# Fitting a nanobody to an HK97 gp10 family phage protein

Helices and strands make different demands on a binding partner. A helix mostly offers side chains to pack against, while a strand can also offer backbone groups for hydrogen bonding. The site considered here, on an HK97 gp10 family phage protein, contains both, and it mixes greasy residues with polar and charged ones. The chemical problem is to cover the greasy parts without leaving polar groups buried and unpaired.

The target sequence, possibly one domain of the protein: MAADIDRIVVNTEKRMLLVMKQSLINAINEMQTPVGKGGKMRVDTGFLRASGQASLNGMPSGPSMKPKEGSFDWSSTQTEATIGSMQFGAVLHWAWTANYARYREAYDGFMYSTLQNWQQIVDKVVAEAKARFP

The starting nanobody: QVQLQESGGGLVQAGGSLRLSCAASGTTSSINISGWYRQAPGKERELVASINNRGRTAYADSVKGRFTISRDNAKNTVYLQMNSLKPEDTAVYYCAVARLGRGRLPFLNFYWGQGTQVTVSS

Computed backbone of the complex, before any changes:
Amino acid sequence: MAADIDRIVVNTEKRMLLVMKQSLINAINEMQTPVGKGGKMRVDTGFLRASGQASLNGMPSGPSMKPKEGSFDWSSTQTEATIGSMQFGAVLHWAWTANYARYREAYDGFMYSTLQNWQQIVDKVVAEAKARFP
Amino acid sequence: QVQLQESGGGLVQAGGSLRLSCAASGTTSSINISGWYRQAPGKERELVASINNRGRTAYADSVKGRFTISRDNAKNTVYLQMNSLKPEDTAVYYCAVARLGRGRLPFLNFYWGQGTQVTVSS
Repeated sequence: MAADIDRIVVNTEKRMLLVMKQSLINAINEMQTPVGKGGKMRVDTGFLRASGQASLNGMPSGPSMKPKEGSFDWSSTQTEATIGSMQFGAVLHWAWTANYARYREAYDGFMYSTLQNWQQIVDKVVAEAKARFP
Repeated sequence: QVQLQESGGGLVQAGGSLRLSCAASGTTSSINISGWYRQAPGKERELVASINNRGRTAYADSVKGRFTISRDNAKNTVYLQMNSLKPEDTAVYYCAVARLGRGRLPFLNFYWGQGTQVTVSS
């Protein structure tokens, strides 16, 4: 009974934060979507995509040059965990650490074009949240 | 460290006006995308107004014609001018700002304010 009341109050007060967290996750996932899957990021070895990182403690650090060995996969898991821990007032830092990333963004526009769609990303998240928590 | 400072909230009589400011400090990067969001206790959260990287604006139906979002890139500040305020506009207002840079590394910094209270009395 007391936990249910507290959960109701927390859900009401936290809905805004949930919308923003999910909107960030969706935007980053869109930026990370390969051309072959409907996005704008061309994928060769996968290193560029794998070099994408989120941080709450300043600019991400990571390898700037492709290692000679290994496979290069990216999972949204670390990004979702990082965003999930955000409170209001926090700053999310996202960057690709590959040393050629700026040239790829200049040609493909995967970051810039996604940010032009921010309103649509937020609107979709708001609509989905209303369906779950009428 | 980049910091996002919301200001301009407070108590105002119905029919009055307030201007909210959302200023970023600690960087020279331009504000690219921003929005104002609000939530009142027991009410649905709401995107109030947004301005994208090309300057296109959007507004919630409930505030169209009364609220105006604008951006001053020289001051790294986003504004929400709120006119003809009604008691139903009472809420905590949050600013969200995204910036991108293309220096050595392409990056996105997303900033989410701590909120400012707006209270509109009858």

All structures and binding effects below are computed, so treat them as a model's plausible guesses rather than measurements. Each mutant is built on and compared with the baseline, the best design so far. Residues are numbered sequentially along each chain, not by an antibody scheme.

## 1. Arg54Phe

Problem: Arg54, in the nanobody's CDR2 loop, only grazes the target's Tyr112 and Gln116. What happens when an aromatic ring replaces its charged side chain?

Solution: The mutant scores below the starting design, which stays the baseline. Phe54 does pack against Tyr112, so the contacts do not explain the drop. Perhaps this peripheral position leaves too much of the ring in water.

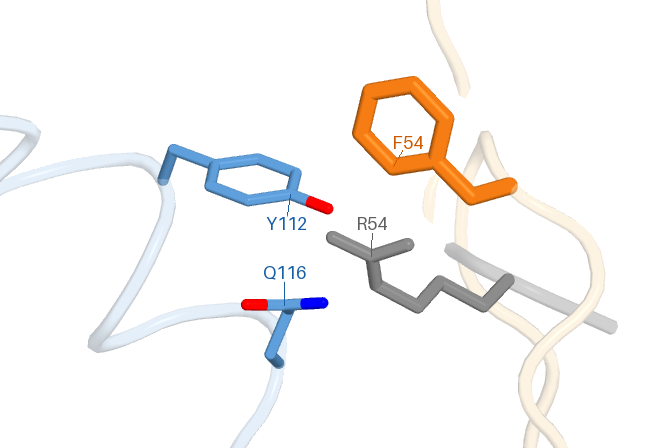
Arg54Phe near target Tyr112 and Gln116, with the old side chain gray, the new one orange and target residues blue. Each close-up shows one of several predicted models, with close polar atoms joined by dashes; a bond that most other predictions lack is treated as absent in the text.

## 2. Ala58Asp

Problem: Ala58 in CDR2 brushes the target's Gln119. How does a carboxylate fare beside that amide?

Solution: Predicted binding is reduced, and alanine stays. Asp58 finds no steady partner, while the nanobody's Leu100, Pro106 and Leu108 lose packing against target Tyr112, Trp96 and Trp94, respectively. The unpaired charge may shift how the whole nanobody sits.

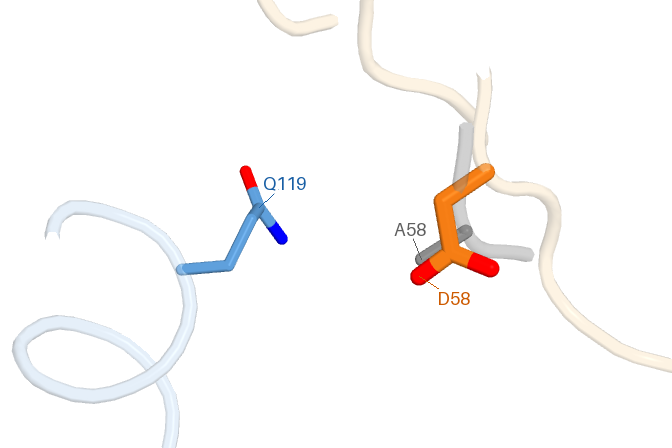
Ala58Asp with target Gln119.

## 3. Asn53Leu

Problem: Asn53 in CDR2 rests against the target's helical Tyr112 and Gln116. Does leucine, similar in size but nonpolar, suit this spot?

Solution: The substitution is predicted to stabilize the complex and joins the baseline. Leu53 keeps both neighbors and adds target Leu115, probably making a better match for the hydrophobic side of the helix. The gain comes even though the nanobody's Tyr37, Leu100 and Leu108 lose packing against target Met20, Tyr112 and Trp94, respectively.

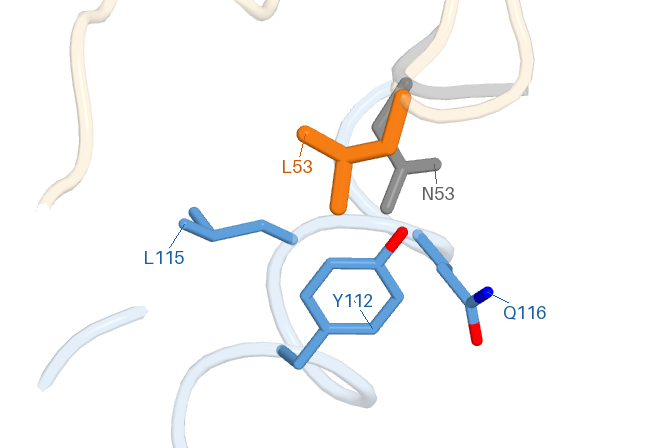
Asn53Leu with target Tyr112, Leu115 and Gln116.

## 4. Ser50Arg

Problem: Ser50 in CDR2 forms a hydrogen bond with the target's Gln119. What does arginine, much longer and rich in hydrogen bond donors, do here?

Solution: It comes out behind in the prediction and is dropped. Arg50 lies against Gln119 without the hydrogen bond, which the nanobody's Tyr37 now supplies. Nanobody Leu47 loses its packing with Gln119, as does Pro106 with target Glu105. The long side chain seems to crowd its neighbors.

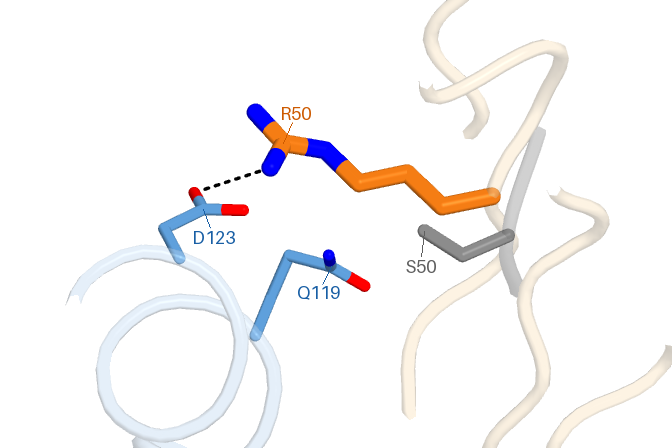
Ser50Arg with target Gln119 and Asp123.

## 5. Ser50Phe

Problem: Phenylalanine has nothing to replace the hydrogen bond between Ser50 and target Gln119, but it offers a broad hydrophobic face. Is that a worthwhile trade?

Solution: The trade is predicted to diminish binding, so serine remains. Phe50 reaches target Trp118, and the nanobody's Asn109 gains packing against target His93. Apparently these contacts do not make up for the added bulk and the lost polar bond.

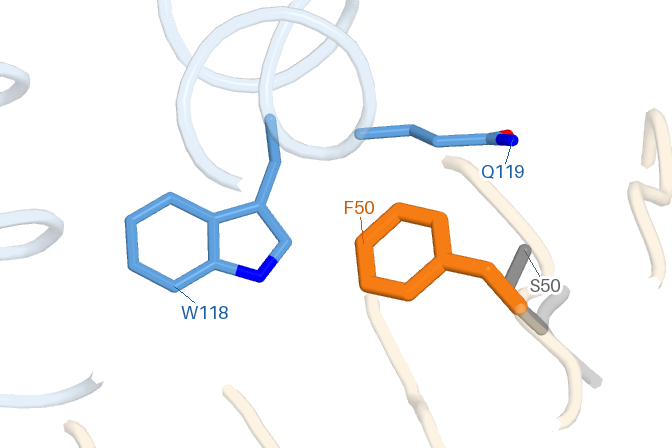
Ser50Phe with target Trp118 and Gln119.

## 6. Leu108Glu

Problem: Leu108 in CDR3 makes a backbone hydrogen bond with the target's strand residue Trp94 and packs against target Leu115. How does this position respond to a negative charge?

Solution: The mutant scores far below the baseline and is discarded. The model finds no reliable placement for the nanobody, so new contacts cannot be described. A likely cause is the cost of stripping water from a carboxylate in hydrophobic surroundings.

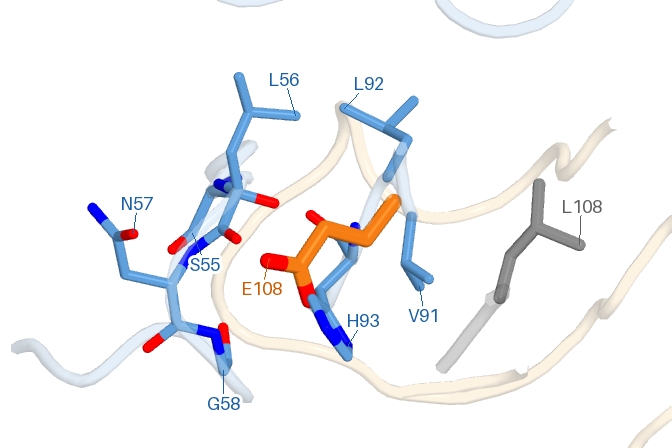
Leu108Glu laid onto the baseline pose, with target residues including Val91, Leu92 and His93.

## 7. Ile33Leu

Problem: Ile33 in CDR1 touches the target's Leu115 in the current baseline. Leucine has the same atoms, branched one carbon farther from the backbone. Does that difference matter?

Solution: Predicted binding is improved, and Leu33 is carried forward alongside Leu53. The side chain now packs against target Trp118 instead of Leu115. With size and polarity essentially constant, the gain probably reflects a better fit to the flat indole ring.

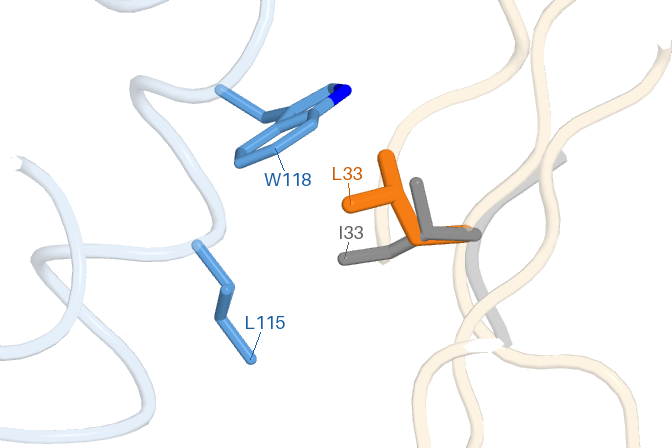
Ile33Leu with target Leu115 and Trp118.

## 8. Pro106Ser

Problem: Pro106 in CDR3 nestles among the target's Trp96, Ala101, Arg102 and Glu105. With two charged neighbors, how does a small polar serine compare?

Solution: Serine is predicted to destabilize the complex severely, and proline stays. No trustworthy bound arrangement emerges. Proline supplies a nonpolar ring and restricts the backbone, so removing it may cost both local packing and the shape of the loop.

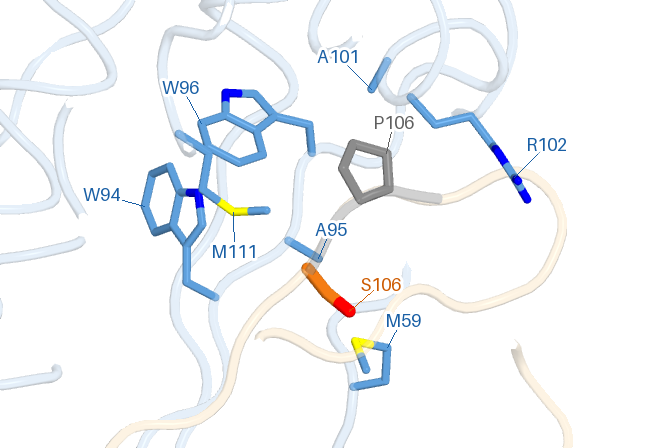
Pro106Ser with target residues including Trp94, Trp96, Ala101 and Arg102.

## 9. Tyr111Val

Problem: Tyr111 in CDR3 lies against Val91 on a target strand. What changes when the much smaller valine takes its place?

Solution: Predicted binding is essentially unchanged, and the baseline keeps tyrosine. Val111 still meets Val91 and also touches target Gly89. The aromatic ring appears dispensable, perhaps because valine suits an extended backbone and supplies enough packing.

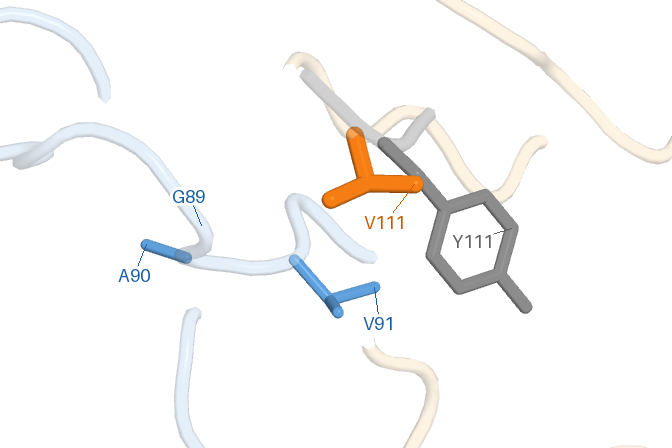
Tyr111Val with target Gly89, Ala90 and Val91.

## 10. Ser50His

Problem: Histidine combines a ring with the ability to donate or accept hydrogen bonds. Can it stand in for Ser50 as the partner of target Gln119?

Solution: This mutant scores below the baseline and is not kept. His50 both bonds to and packs against Gln119, while the nanobody's framework Gln39 loses contact with target Met16. A missing hydrogen bond therefore cannot explain all three results at position 50. Their shared increase in size is the likelier cause.

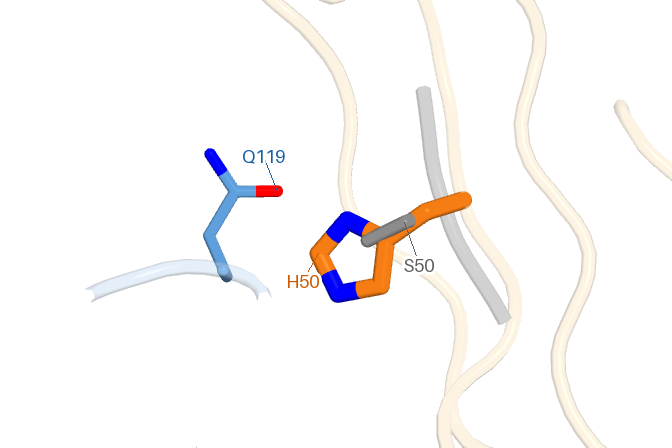
Ser50His with target Gln119.

## 11. Gly101Leu

Problem: Gly101 in CDR3 makes only faint contact with the target's Met111. What does adding a hydrophobic side chain near that methionine do?

Solution: Predicted binding is sharply reduced, so glycine stays. Leu101 makes no lasting target contact, and the salt bridge from nanobody Arg102 to target Glu105 disappears. Nanobody Leu53 and Leu100 lose packing with target Gln116 and Leu115, respectively, although Leu108 and Phe110 gain it with target Met31 and Leu92. These scattered changes suggest a rearranged loop whose shape had depended on glycine.

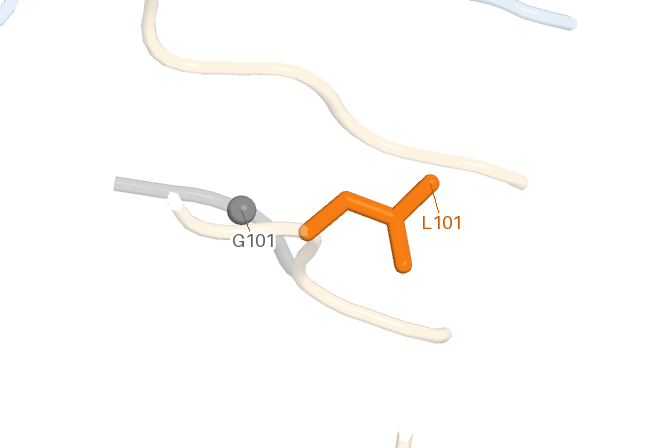
Gly101Leu, with no target residue near enough to draw.

## 12. Asn52Gly

Problem: Asn52 in CDR2 just reaches the target's Gln116. What is the effect of removing its side chain altogether?

Solution: The mutant scores about level with the baseline, which keeps asparagine. Gly52 has no steady contact with the target, suggesting that the original amide contributes little to the interface.

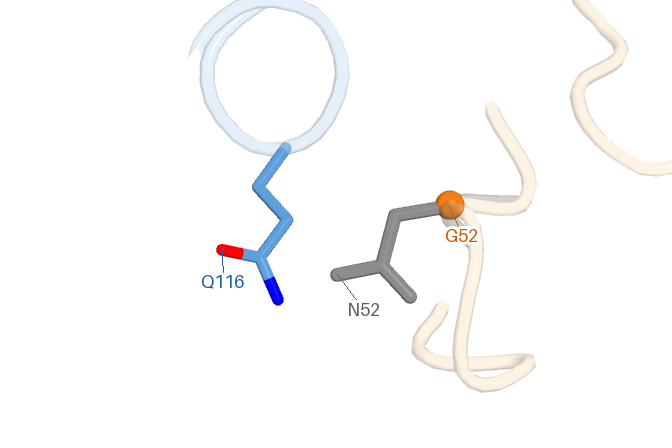
Asn52Gly with target Gln116.

## 13. Phe110Trp

Problem: Phe110 in CDR3 packs against the target's Leu24 and Trp118, and its backbone bonds to that of target Leu92. How does a larger aromatic ring fit?

Solution: Tryptophan comes out behind in the prediction and is set aside. It keeps the same partners, so the local contacts give no clear explanation. Nanobody Gln39 loses its packing with target Met16, hinting that accommodating the ring may shift the framework.

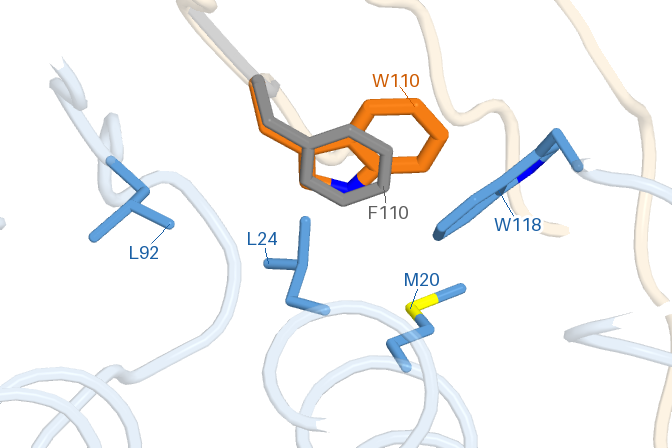
Phe110Trp with target Met20, Leu24, Leu92 and Trp118.

## 14. Leu108Phe

Problem: Leu108 still touches target Leu115 and pairs with the backbone of target Trp94. What follows if its side chain stays nonpolar but becomes larger and flatter?

Solution: The substitution is predicted to boost binding and enters the baseline. Phe108 keeps the backbone bond and packs against target Ile28, Met31, Leu92, Trp94, Met111 and Leu115. It appears to fill a hydrophobic pocket between helices and strand, which would also explain the glutamate result. Elsewhere, nanobody Arg102 gains contact with target Met111, and Gln39 loses it with target Met16, so that loss alone need not lower predicted binding.

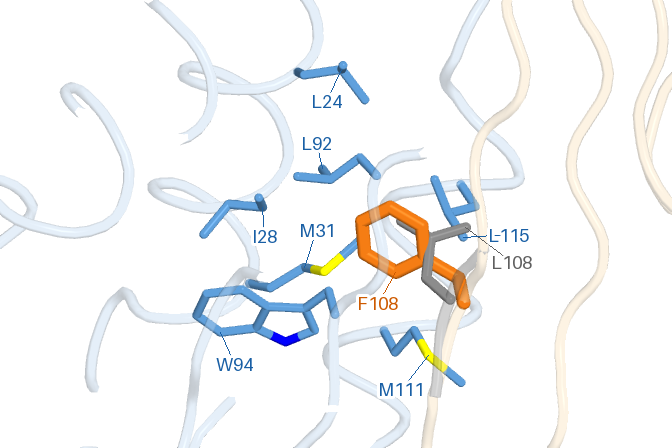
Leu108Phe with target Leu24, Ile28, Met31, Leu92, Trp94, Met111 and Leu115.

## 15. Arg104Ile

Problem: Arg104 in CDR3 lightly touches the target's Arg102, another positive residue. Does swapping it for neutral isoleucine make a difference?

Solution: The prediction is roughly a tie, and the baseline stands. Ile104 makes the same marginal contact. This position probably sits too far out for either charge repulsion or hydrophobic packing to count for much.

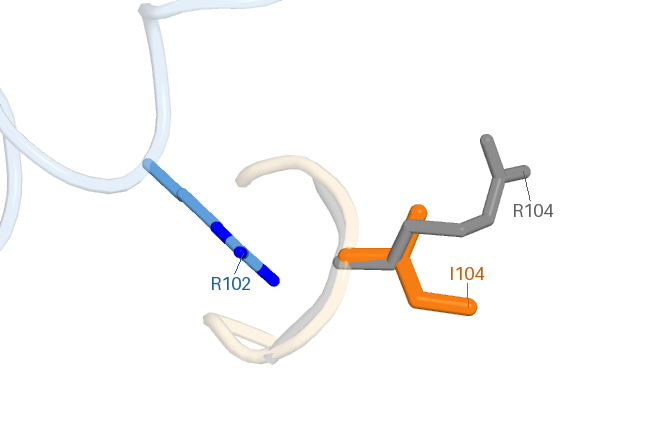
Arg104Ile with target Arg102.

## 16. Gly101Ile

Problem: With Phe108 in place, Gly101 still only skims target Met111. How does isoleucine, branched next to the backbone, behave here?

Solution: It is predicted to destabilize the complex, and glycine is retained. Ile101 hardly touches Met111 either. Nanobody Arg102 loses its packing with that methionine, while Leu100 gains packing with target Tyr112. As with leucine, the side chain seems to disturb the loop without earning a useful contact of its own.

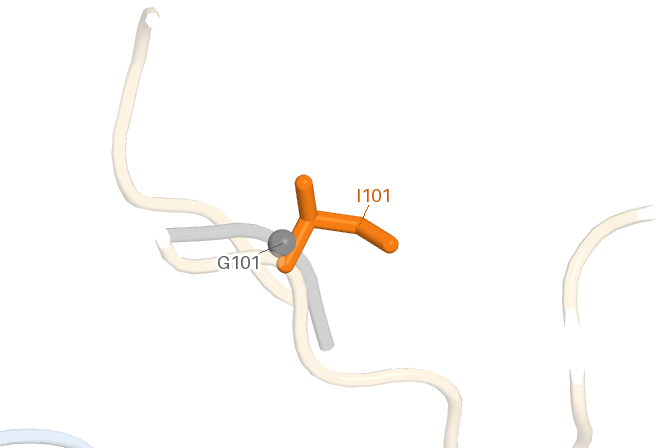
Gly101Ile, with no target residue within drawing range.

## 17. Leu53Pro

Problem: Leu53 in CDR2 covers the target's Tyr112, Leu115 and Gln116. What happens with proline, also nonpolar but more compact and rigid?

Solution: Predicted binding is about the same, so leucine stays. Pro53 keeps those partners and adds a hydrogen bond from its backbone to Tyr112. Nanobody Asn52 bonds to the backbone of Gln116, and Tyr37 and Leu47 reach target Val122, but nanobody Arg102 loses contact with target Met111. The extra contacts bring no clear net gain, and either nonpolar residue seems to serve this patch.

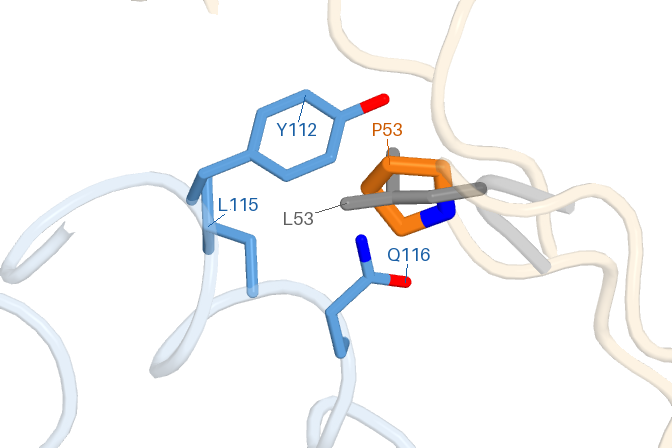
Leu53Pro with target Tyr112, Leu115 and Gln116.

## What this target wants from a binder

The best design is Ile33Leu/Asn53Leu/Leu108Phe. It scores far above the starting nanobody, and its interface is predicted with confidence.

Its sequence: QVQLQESGGGLVQAGGSLRLSCAASGTTSSINLSGWYRQAPGKERELVASINLRGRTAYADSVKGRFTISRDNAKNTVYLQMNSLKPEDTAVYYCAVARLGRGRLPFFNFYWGQGTQVTVSS

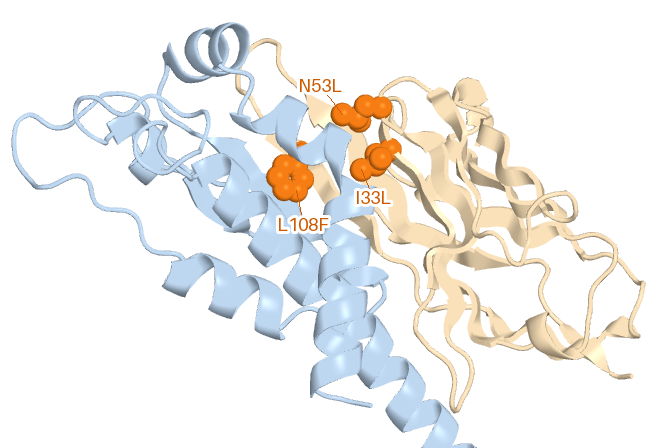
The final complex, with the target pale blue, the nanobody pale orange and the Ile33Leu/Asn53Leu/Leu108Phe side chains as orange spheres.

The predictions favor a nanobody that runs along the target's strand, with Pro106, Phe108, Phe110 and Trp112 making backbone hydrogen bonds to target Trp96, Trp94, Leu92 and Gly89, respectively. Side chain shape matters along this stretch. Phenylalanine is preferred over leucine in the pocket at position 108, and over tryptophan at 110.

Against the target helix bearing Tyr112, Leu115 and Trp118, they favor leucine at nanobody position 33, nonpolar leucine or proline at 53, and a small serine at 50 to bond with target Gln119. The nanobody's Arg102 salt bridge and its framework contacts around target Met16 also belong to the modelled interface, though no substitution tests them directly.

The predictions argue most strongly against putting a negative charge at 108, giving up the proline at 106 for serine, or crowding Gly101 with leucine. They also disfavor isoleucine at 101, bulky residues at 50, phenylalanine at 54 and aspartate at 58, while positions 52, 104 and 111 tolerate the substitutions tried. Throughout, the predicted gains come from refining hydrophobic fit where the nanobody already presses against the target.